# Fitting a nanobody to a PqqD family protein

The surface this nanobody covers is a small sheet of strands with a connecting loop and a helix alongside. It belongs to the target, a PqqD family protein from Dyadobacter sediminis. Every structure and binding verdict here comes from prediction, with nothing measured.

Target sequence: MTTYSLKKQDLVHSTFGETSLWMIKENGHIVELNESAQFIIDLLSQQNQTADSILAAVCAEYDVAASECQSDVTQTIDDLVMAGLLDVC

Starting nanobody: QVQLVETGGGLVQAGGSLRLSCAASGSTSDILATGWFRQAPGKEREFVATILWVRDGTYYADSVKGRFTISRDNGKNMVYLQMHSLKPEDTAIYYCAAQARGNRISAVGYDYWGQGTQVTVSS

This is the structural model for those sequences.
């Protein structure tokens, strides 16, 4: 099963107000996260997750049906991988 | 569009100091961060330091921590790199770069680059 992990050793985190900024140490790139993306990162900071476990947690946190947010959650995970915050296992 | 111009490079003896300046002009309202990068001959470009425009925040490569300080003057659209305790390995072309805010997480990276300024540290 596909799992995701946070590349914590490669990152520097800064929080300001409702937004979070992550810097990738190797190249200095800054990734600005909205509230729901930061929630997903918080889950991954605690343990590795599957796409299904991330979706379930997002649905529970924001009280929305899976059918309403599945594509957005999937896209957010993909974006985080492409930006270099997550590894795919 | 954003234009970046570096000044302040030159020749300095090891242990010396130098201050680089980066002037930004154009459509600067969407800039998230301005950073400094450097490239020595035959090596890949490497990150040196970055400063946020929208809040307090500075970040440094481990190789320059404690020796370099990045700062900004938003009223003048200027970013500075104050370099102290310079070493021959700091010799490089130094580039100023700016990262604009993106609409999506995956739109990351520094979008605008200056032409560079040479810093040479002699022993």
């Amino acid at each position: 099963m596909t799992t995701y992990s946070l590349k914590k050793q490669d990152l520097v985190h800064s929080t300001f107000g409702e937004t979070s900024l992550w810097m990738i140490k190797e190249n200095g790139h800054i990734v600005e996260l909205n509230e729901s993306a930061q929630f997903i990162i918080d889950l991954l900071s605690q343990q590795n997750q599957t796409a299904d476990s991330i979706l379930a947690a997002v649905c529970a946190e924001y009280d929305v049906a899976a059918s309403e947010c599945q594509s957005d959650v999937t896209q957010t995970i993909d974006d985080l991988v492409m930006a270099g915050l997550l590894d795919v296992c | 569009q954003v234009q970046l111009v570096e000044t302040g490079g030159g020749l300095v003896q090891a242990g010396g100091s130098l201050r680089l300046s980066c002037a930004a002009s154009g459509s600067t309202s969407d800039i998230l961060a301005t950073g400094w990068f450097r490239q020595a001959p035959g090596k890949e470009r490497e990150f040196v330091a970055t400063i946020l425009w929208v809040r307090d925040g500075t970040y440094y490569a481990d190789s320059v921590k404690g020796r370099f300080t990045i700062s900004r003057d938003n009223g003048k659209n200027m970013v500075y790199l104050q370099m102290h305790s310079l070493k021959p390995e700091d010799t490089a072309i130094y580039y100023c770069a700016a990262q604009a805010r993106g609409n999506r997480i995956s739109a990351v990276g520094y979008d605008y680059w200056g032409q560079g300024t040479q810093v040479t540290v002699s022993s």

Numbering runs sequentially along each chain, without an antibody scheme. All substitutions are in the binder, and each variant is made from and compared with the incumbent, the best design so far.

## CDR3 and the face of the sheet

The binder's Gly102, in CDR3, has no steady contact with the target. Is the G102S variant worth synthesizing for tighter binding?

Likely yes: predicted binding improves, and it becomes the incumbent. Ser102 has no steady partner either, so its contacts do not explain the gain. Serine may restrain the loop more than glycine does.

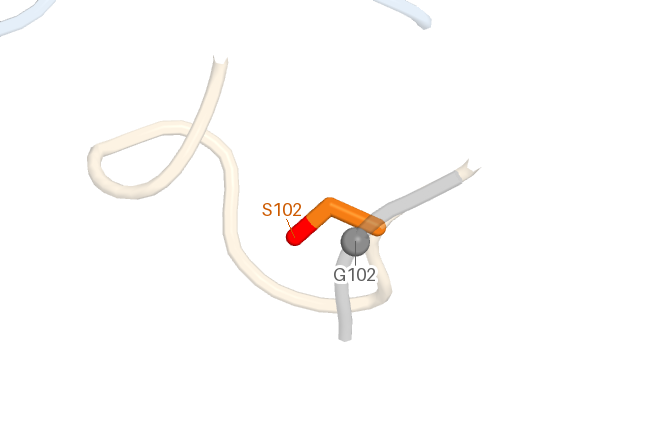
G102S, with the old residue gray and the new orange; target residues, blue in close-ups, are too distant to be drawn here. Throughout, dashed lines are the polar contacts of just the one model drawn; the text counts only contacts that most of the models share.

In CDR1, Leu32 rests against the target's Ile30. Should L32S go into the affinity-maturation round?

No; it is predicted to undermine binding severely, and no reliable bound arrangement emerges. Small, polar serine probably cannot replace leucine's hydrophobic cover over this strand.

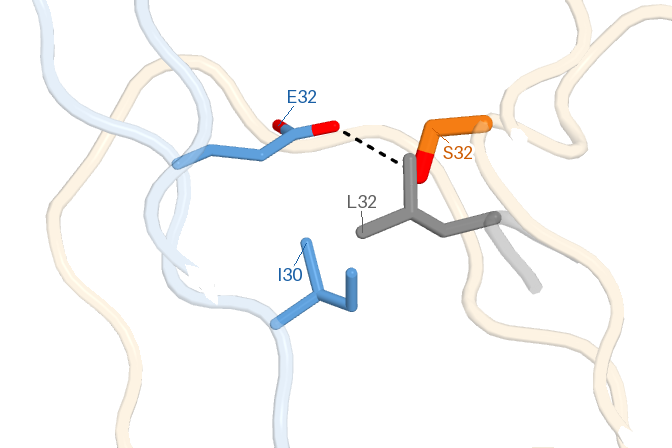
L32S beside the target's Ile30 and Glu32.

Gln99 of CDR3 lies against the target's Ile30 and hydrogen-bonds to its backbone. True or false: with Q99Y, predicted binding falls below the incumbent's?

True, it is expected to bind less well. Tyr99 touches the target's Ile30 and Glu32 and hydrogen-bonds to the latter, but the backbone bond is gone and the pose shifts, rearranging contacts across the sheet. The bulky ring may be a poor fit where glutamine's amide meets the strand.

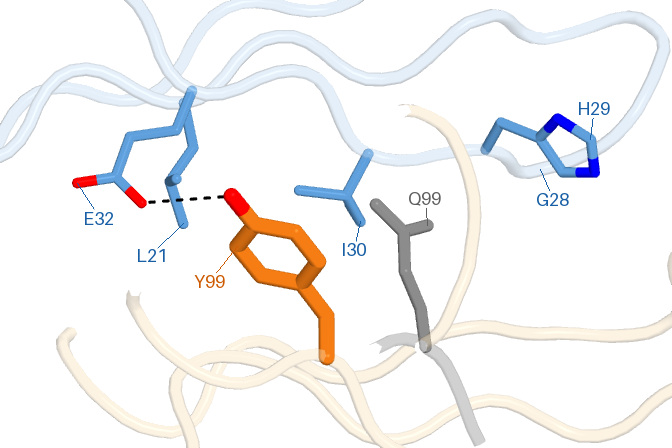
Q99Y among the target's Leu21, His29, Ile30 and Glu32.

Tyr59 of CDR2 spans the target's Val12, Met23 and Ile30. Would Y59T be a step backward?

No, in the prediction it is more like standing still, and the incumbent stays. Thr59 meets the target's Lys25 instead, as does the binder's Phe47, while CDR1 gains contact with the target's Leu21 and Ile30. These adjustments may offset the missing ring.

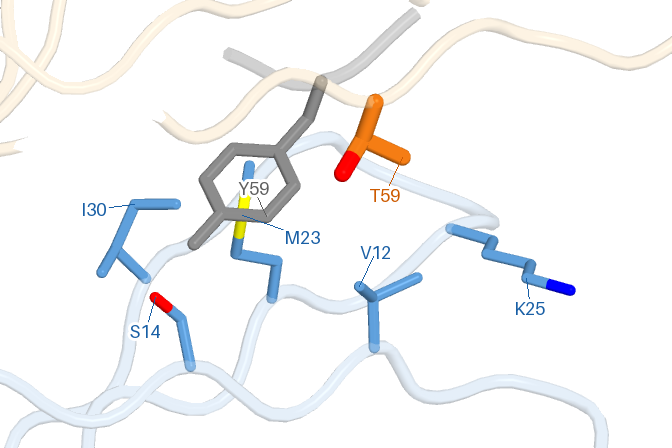
Y59T with the target's Val12, Met23, Lys25 and Ile30.

The binder's Thr50 grazes the target's Gly28 and Ile30, and its Arg101 forms a salt bridge with the target's Glu32. Its Arg104, paired with the target's Asp79 at the start, has no steady partner in the incumbent. Would I regret ordering T50L, R101L and R104P together?

Probably; predicted binding gets worse. Leu50 settles against the target's Met23, Gly28 and Ile30, but Leu101 and Pro104 make no lasting contact, and other CDR2 contacts with the sheet lapse. The lost salt bridge is a plausible cause, though no substitution is isolated.

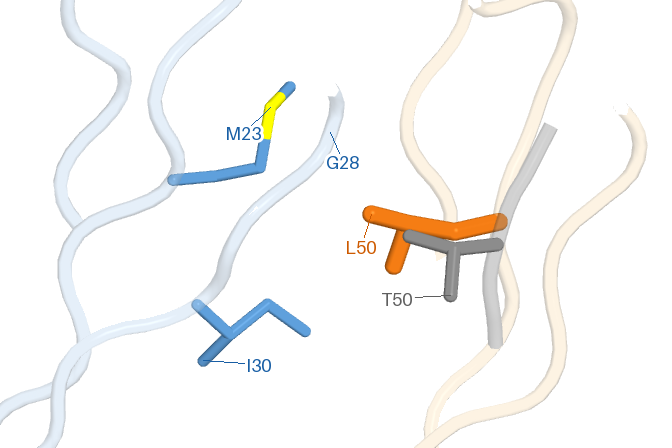
T50L facing the target's Met23, Gly28 and Ile30.

## The target's loop and helix

The binder's Gln99 and Tyr110 hydrogen-bond to the target's backbone at Ile30 and Gly28 respectively, with Tyr110 also leaning on the target's His29. The binder's Arg104 is unengaged. Is a variant with Q99D, R104N and Y110F worth synthesizing?

No, it is predicted to bind far worse, with no dependable placement on the target. Aspartate is shorter than glutamine and phenylalanine lacks a hydroxyl, so both backbone bonds may be lost at once.

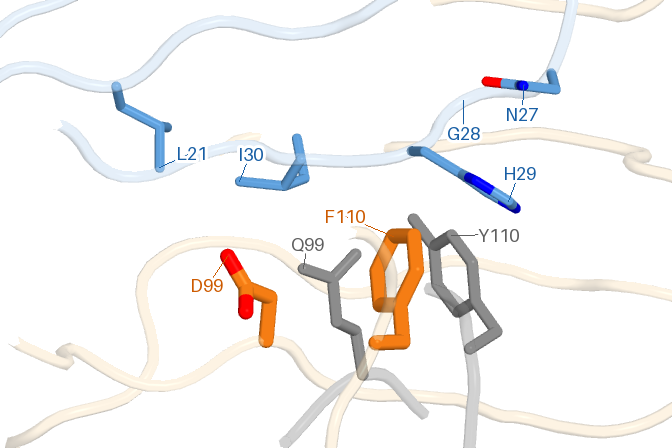
Y110F and Q99D near the target's Asn27, Gly28, His29 and Ile30.

Ile105 of CDR3 nestles between the target's strand residue Leu33 and helix residues Asp79 and Leu80. Does I105L belong in the maturation round?

It is optional; predicted binding seems unaffected, and the incumbent stays. Leu105 keeps both helix contacts but leaves Leu33, and the binder's Ser106 slips off Asp79. A similar hydrophobic side chain appears adequate here.

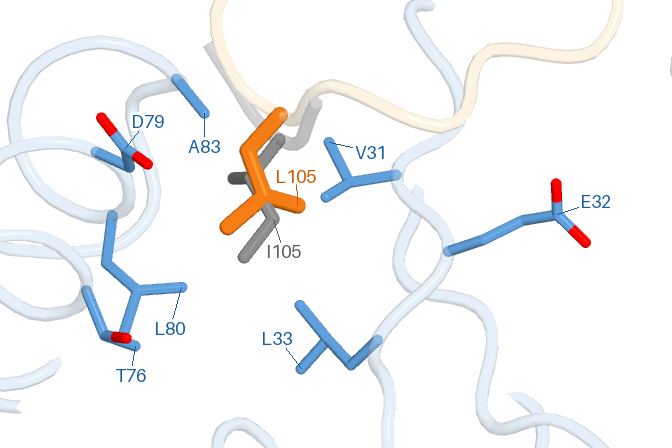
I105L amid the target's Leu33, Thr76, Asp79 and Leu80.

In CDR3, Ser106 touches the target's Asp79 and Met82, while Gly109 just brushes the target's His29. True or false: with S106P and G109A, the nanobody is expected to bind less well than the incumbent?

True, and by a wide predicted margin; no convincing complex forms. Proline restricts the backbone and alanine disfavors some bends open to glycine, so either could distort the loop.

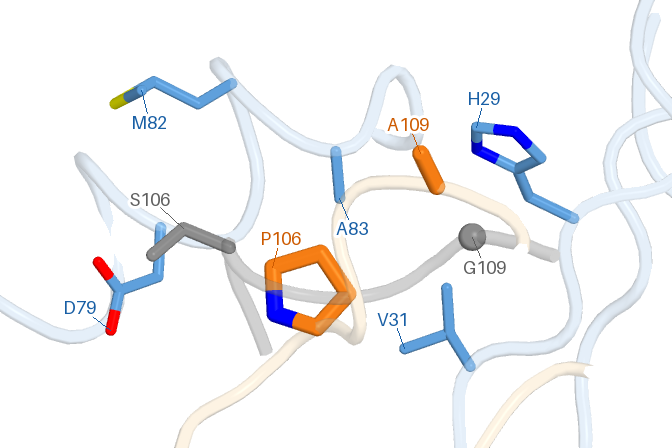
S106P and G109A with the target's His29, Asp79 and Met82.

The binder's Arg101 pairs with the target's Glu32, its Ile105 meets the target's Leu33, Asp79 and Leu80, and its Tyr110 holds the target's Gly28 and His29. Would R101K, I105M and Y110E set the design back?

Yes, computed binding worsens sharply, and the pose is too uncertain to read. Trading an aromatic ring for a carboxylate is the most drastic change and a reasonable suspect, but the other two may contribute.

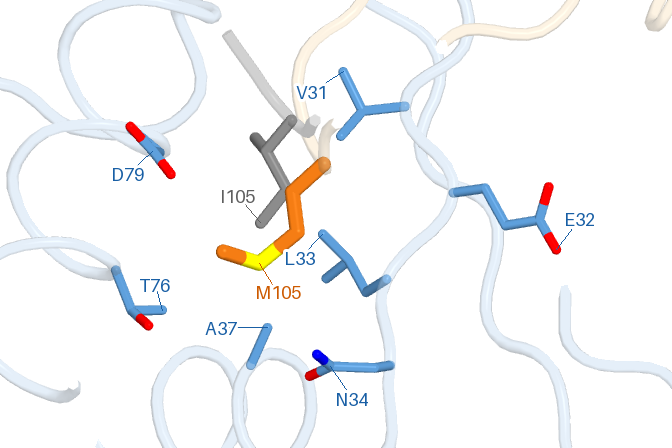
I105M near the target's Leu33, Ala37, Thr76 and Asp79.

## CDR2 on the sheet, CDR3 on the helix

The binder's Thr50 skims the target's Gly28 and Ile30, its Leu52 covers the target's Leu21 and Ile30, and its Ser106 meets the target's Asp79 and Met82. Is T50I with L52F and S106N an order I'd regret?

Not really; predicted binding is about unchanged, and the incumbent remains. In a shifted pose, Ile50 reaches the target's Met23 and Ile30, and Phe52 the target's Val12, Ser14 and Leu21, while Asn106 makes only glancing contact. Gains on the sheet may balance a looser fit at the helix.

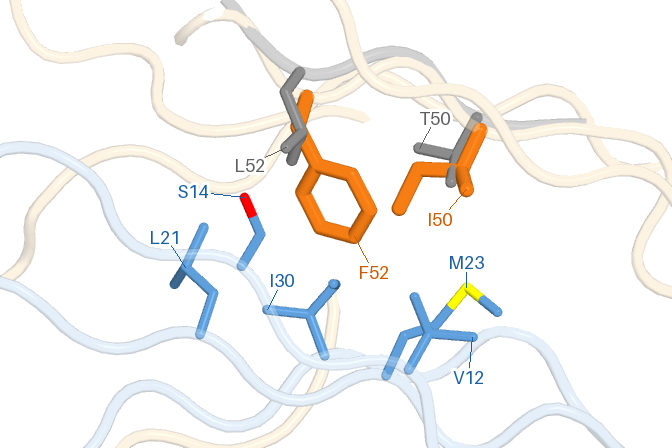
L52F and T50I, with the old binder laid onto the new pose, by the target's Val12, Ser14, Leu21, Met23 and Ile30.

The binder's Arg55 lies on the target's Leu21, its Ser106 on the target's Asp79 and Met82, and its Ala107 has no regular partner. Is it worth synthesizing R55G, S106V and A107P together?

Likely yes; predicted binding improves, and all three enter the incumbent. Val106 keeps serine's partners and Pro107 reaches the target's Ala83. Gly55 only grazes the target's Phe16, which the binder's Val54 now engages. More nonpolar surface against the helix may help, but the credit cannot be divided.

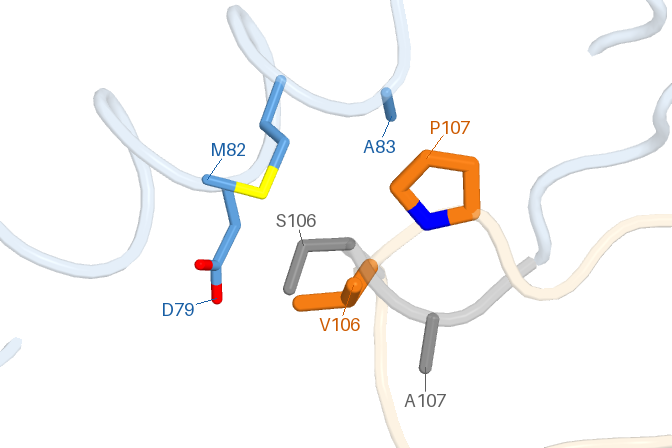
S106V and A107P against the target's Asp79, Met82 and Ala83.

The binder's Ile105 still contacts the target's Leu33, Asp79 and Leu80, and its Gly109 scarcely reaches the target's His29. Should I105L with G109A go into the maturation round?

No; the pair is predicted to weaken binding greatly. Leu105 exchanges the target's Leu80 for Ala37 and Ala109 still skims His29, modest changes that hardly explain the loss. Since I105L alone is neutral in an earlier incumbent, suspicion falls on G109A, perhaps because the loop needs glycine's flexibility.

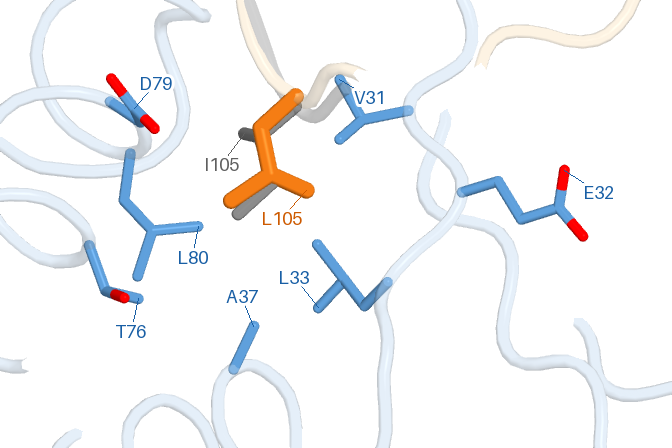
I105L with the target's Leu33, Ala37, Asp79 and Leu80.

Val54 of CDR2 touches the target's Phe16, while Asn103 of CDR3 has no steady contact. True or false: V54L with N103P lowers predicted binding?

False; it is now expected to bind better, and both substitutions are carried forward. Leu54 spans the target's Phe16, Thr19 and Leu21, while Pro103 remains unengaged. Leucine's longer reach may fill this largely hydrophobic patch, proline may stiffen CDR3, or both.

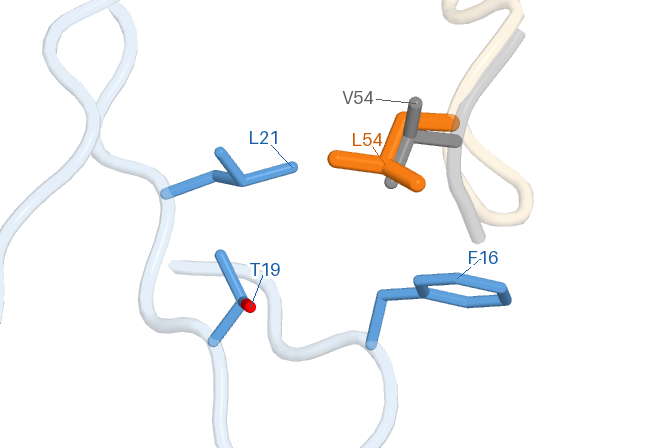
V54L over the target's Phe16, Thr19 and Leu21.

## Along the target's strands

Gly57 of CDR2 has no steady partner, and the binder's Arg101 forms its salt bridge with the target's Glu32. Would G57F with R101H be a step backward?

No, modelled binding stands still, and neither is adopted. Phe57 covers the target's Val12, Ser14 and Met23, while His101 and the binder's Ser102 backbone hydrogen-bond to Glu32. The added contacts may compensate for the lost charge pair.

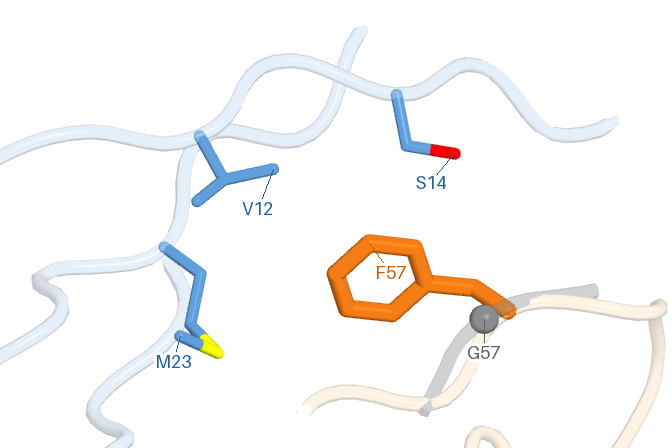
G57F beside the target's Val12, Ser14 and Met23.

Ala33 of CDR1 sits just within reach of the target's Ile30. Is A33V something I'd regret ordering?

Probably; predicted binding gets much worse. Val33 presses on Ile30, but the binder's Ile105 loses the target's Leu33 and Leu80, and its Val106 loses the target's Met82. The extra bulk may pry CDR3 away from the helix.

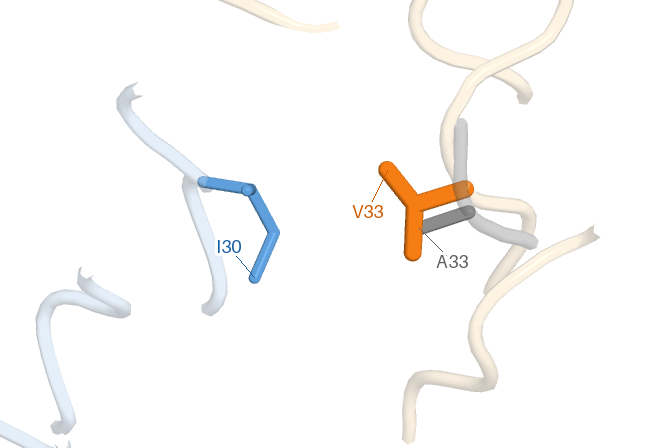
A33V next to the target's Ile30.

In CDR3, Ala100 makes no lasting contact and Arg101 pairs with the target's Glu32. Is the variant with A100R and R101H worth synthesizing?

No, it is predicted to bind worse. Arg100 finds no partner, and His101 touches and hydrogen-bonds to Glu32 without a salt bridge. Mostly uncharged histidine may be a weaker match, this time without the binder's Phe57 to compensate, though Arg100 could carry its own cost.

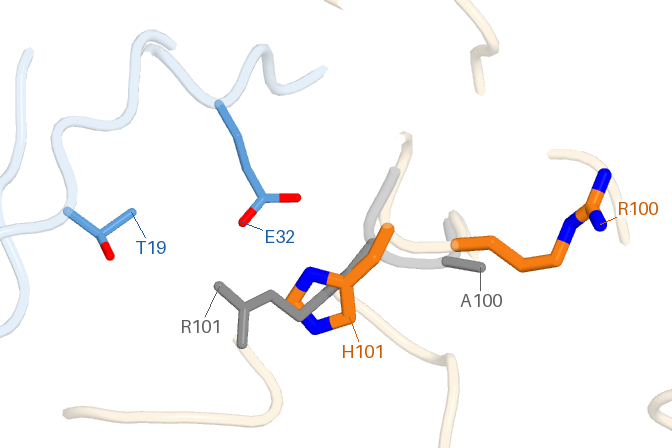
R101H and A100R with the target's Thr19 and Glu32.

## The whole interface

The best design carries V54L, R55G, G102S, N103P, S106V and A107P. It is predicted to bind far better than the starting nanobody, with moderate confidence in the modelled interface.

Final nanobody: QVQLVETGGGLVQAGGSLRLSCAASGSTSDILATGWFRQAPGKEREFVATILWLGDGTYYADSVKGRFTISRDNGKNMVYLQMHSLKPEDTAIYYCAAQARSPRIVPVGYDYWGQGTQVTVSS

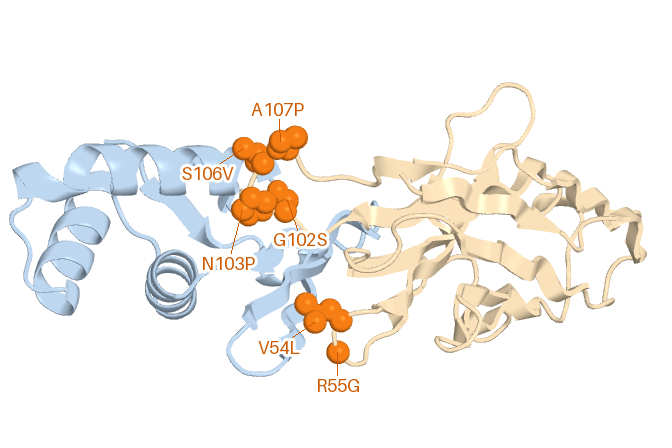
The final complex, with the target pale blue, the binder pale orange and side chains that differ from the start as orange spheres.

On the sheet, the predictions favor hydrophobic cover: the binder's Leu32 and Leu52 over the target's Leu21 and Ile30, and its Leu54 by the target's Phe16. At the helix, they favor aliphatic residues at binder positions 105, 106 and 108, against the target's Asp79, Leu80, Met82 and Ala83.

Between these patches, they favor the binder's Gln99 amide and Tyr110 hydroxyl for bonding to the target's backbone, and its positively charged Arg101 opposite the target's Glu32, though the last two are changed only in combinations. Binder position 59 is more forgiving, accepting tyrosine or threonine, and serine is preferred to glycine at 102.

The predictions argue against a small polar residue at binder position 32, added bulk at 33 or 99 and, less certainly, replacing Gly109. They also caution against adding a contact that dislodges the rest of the interface.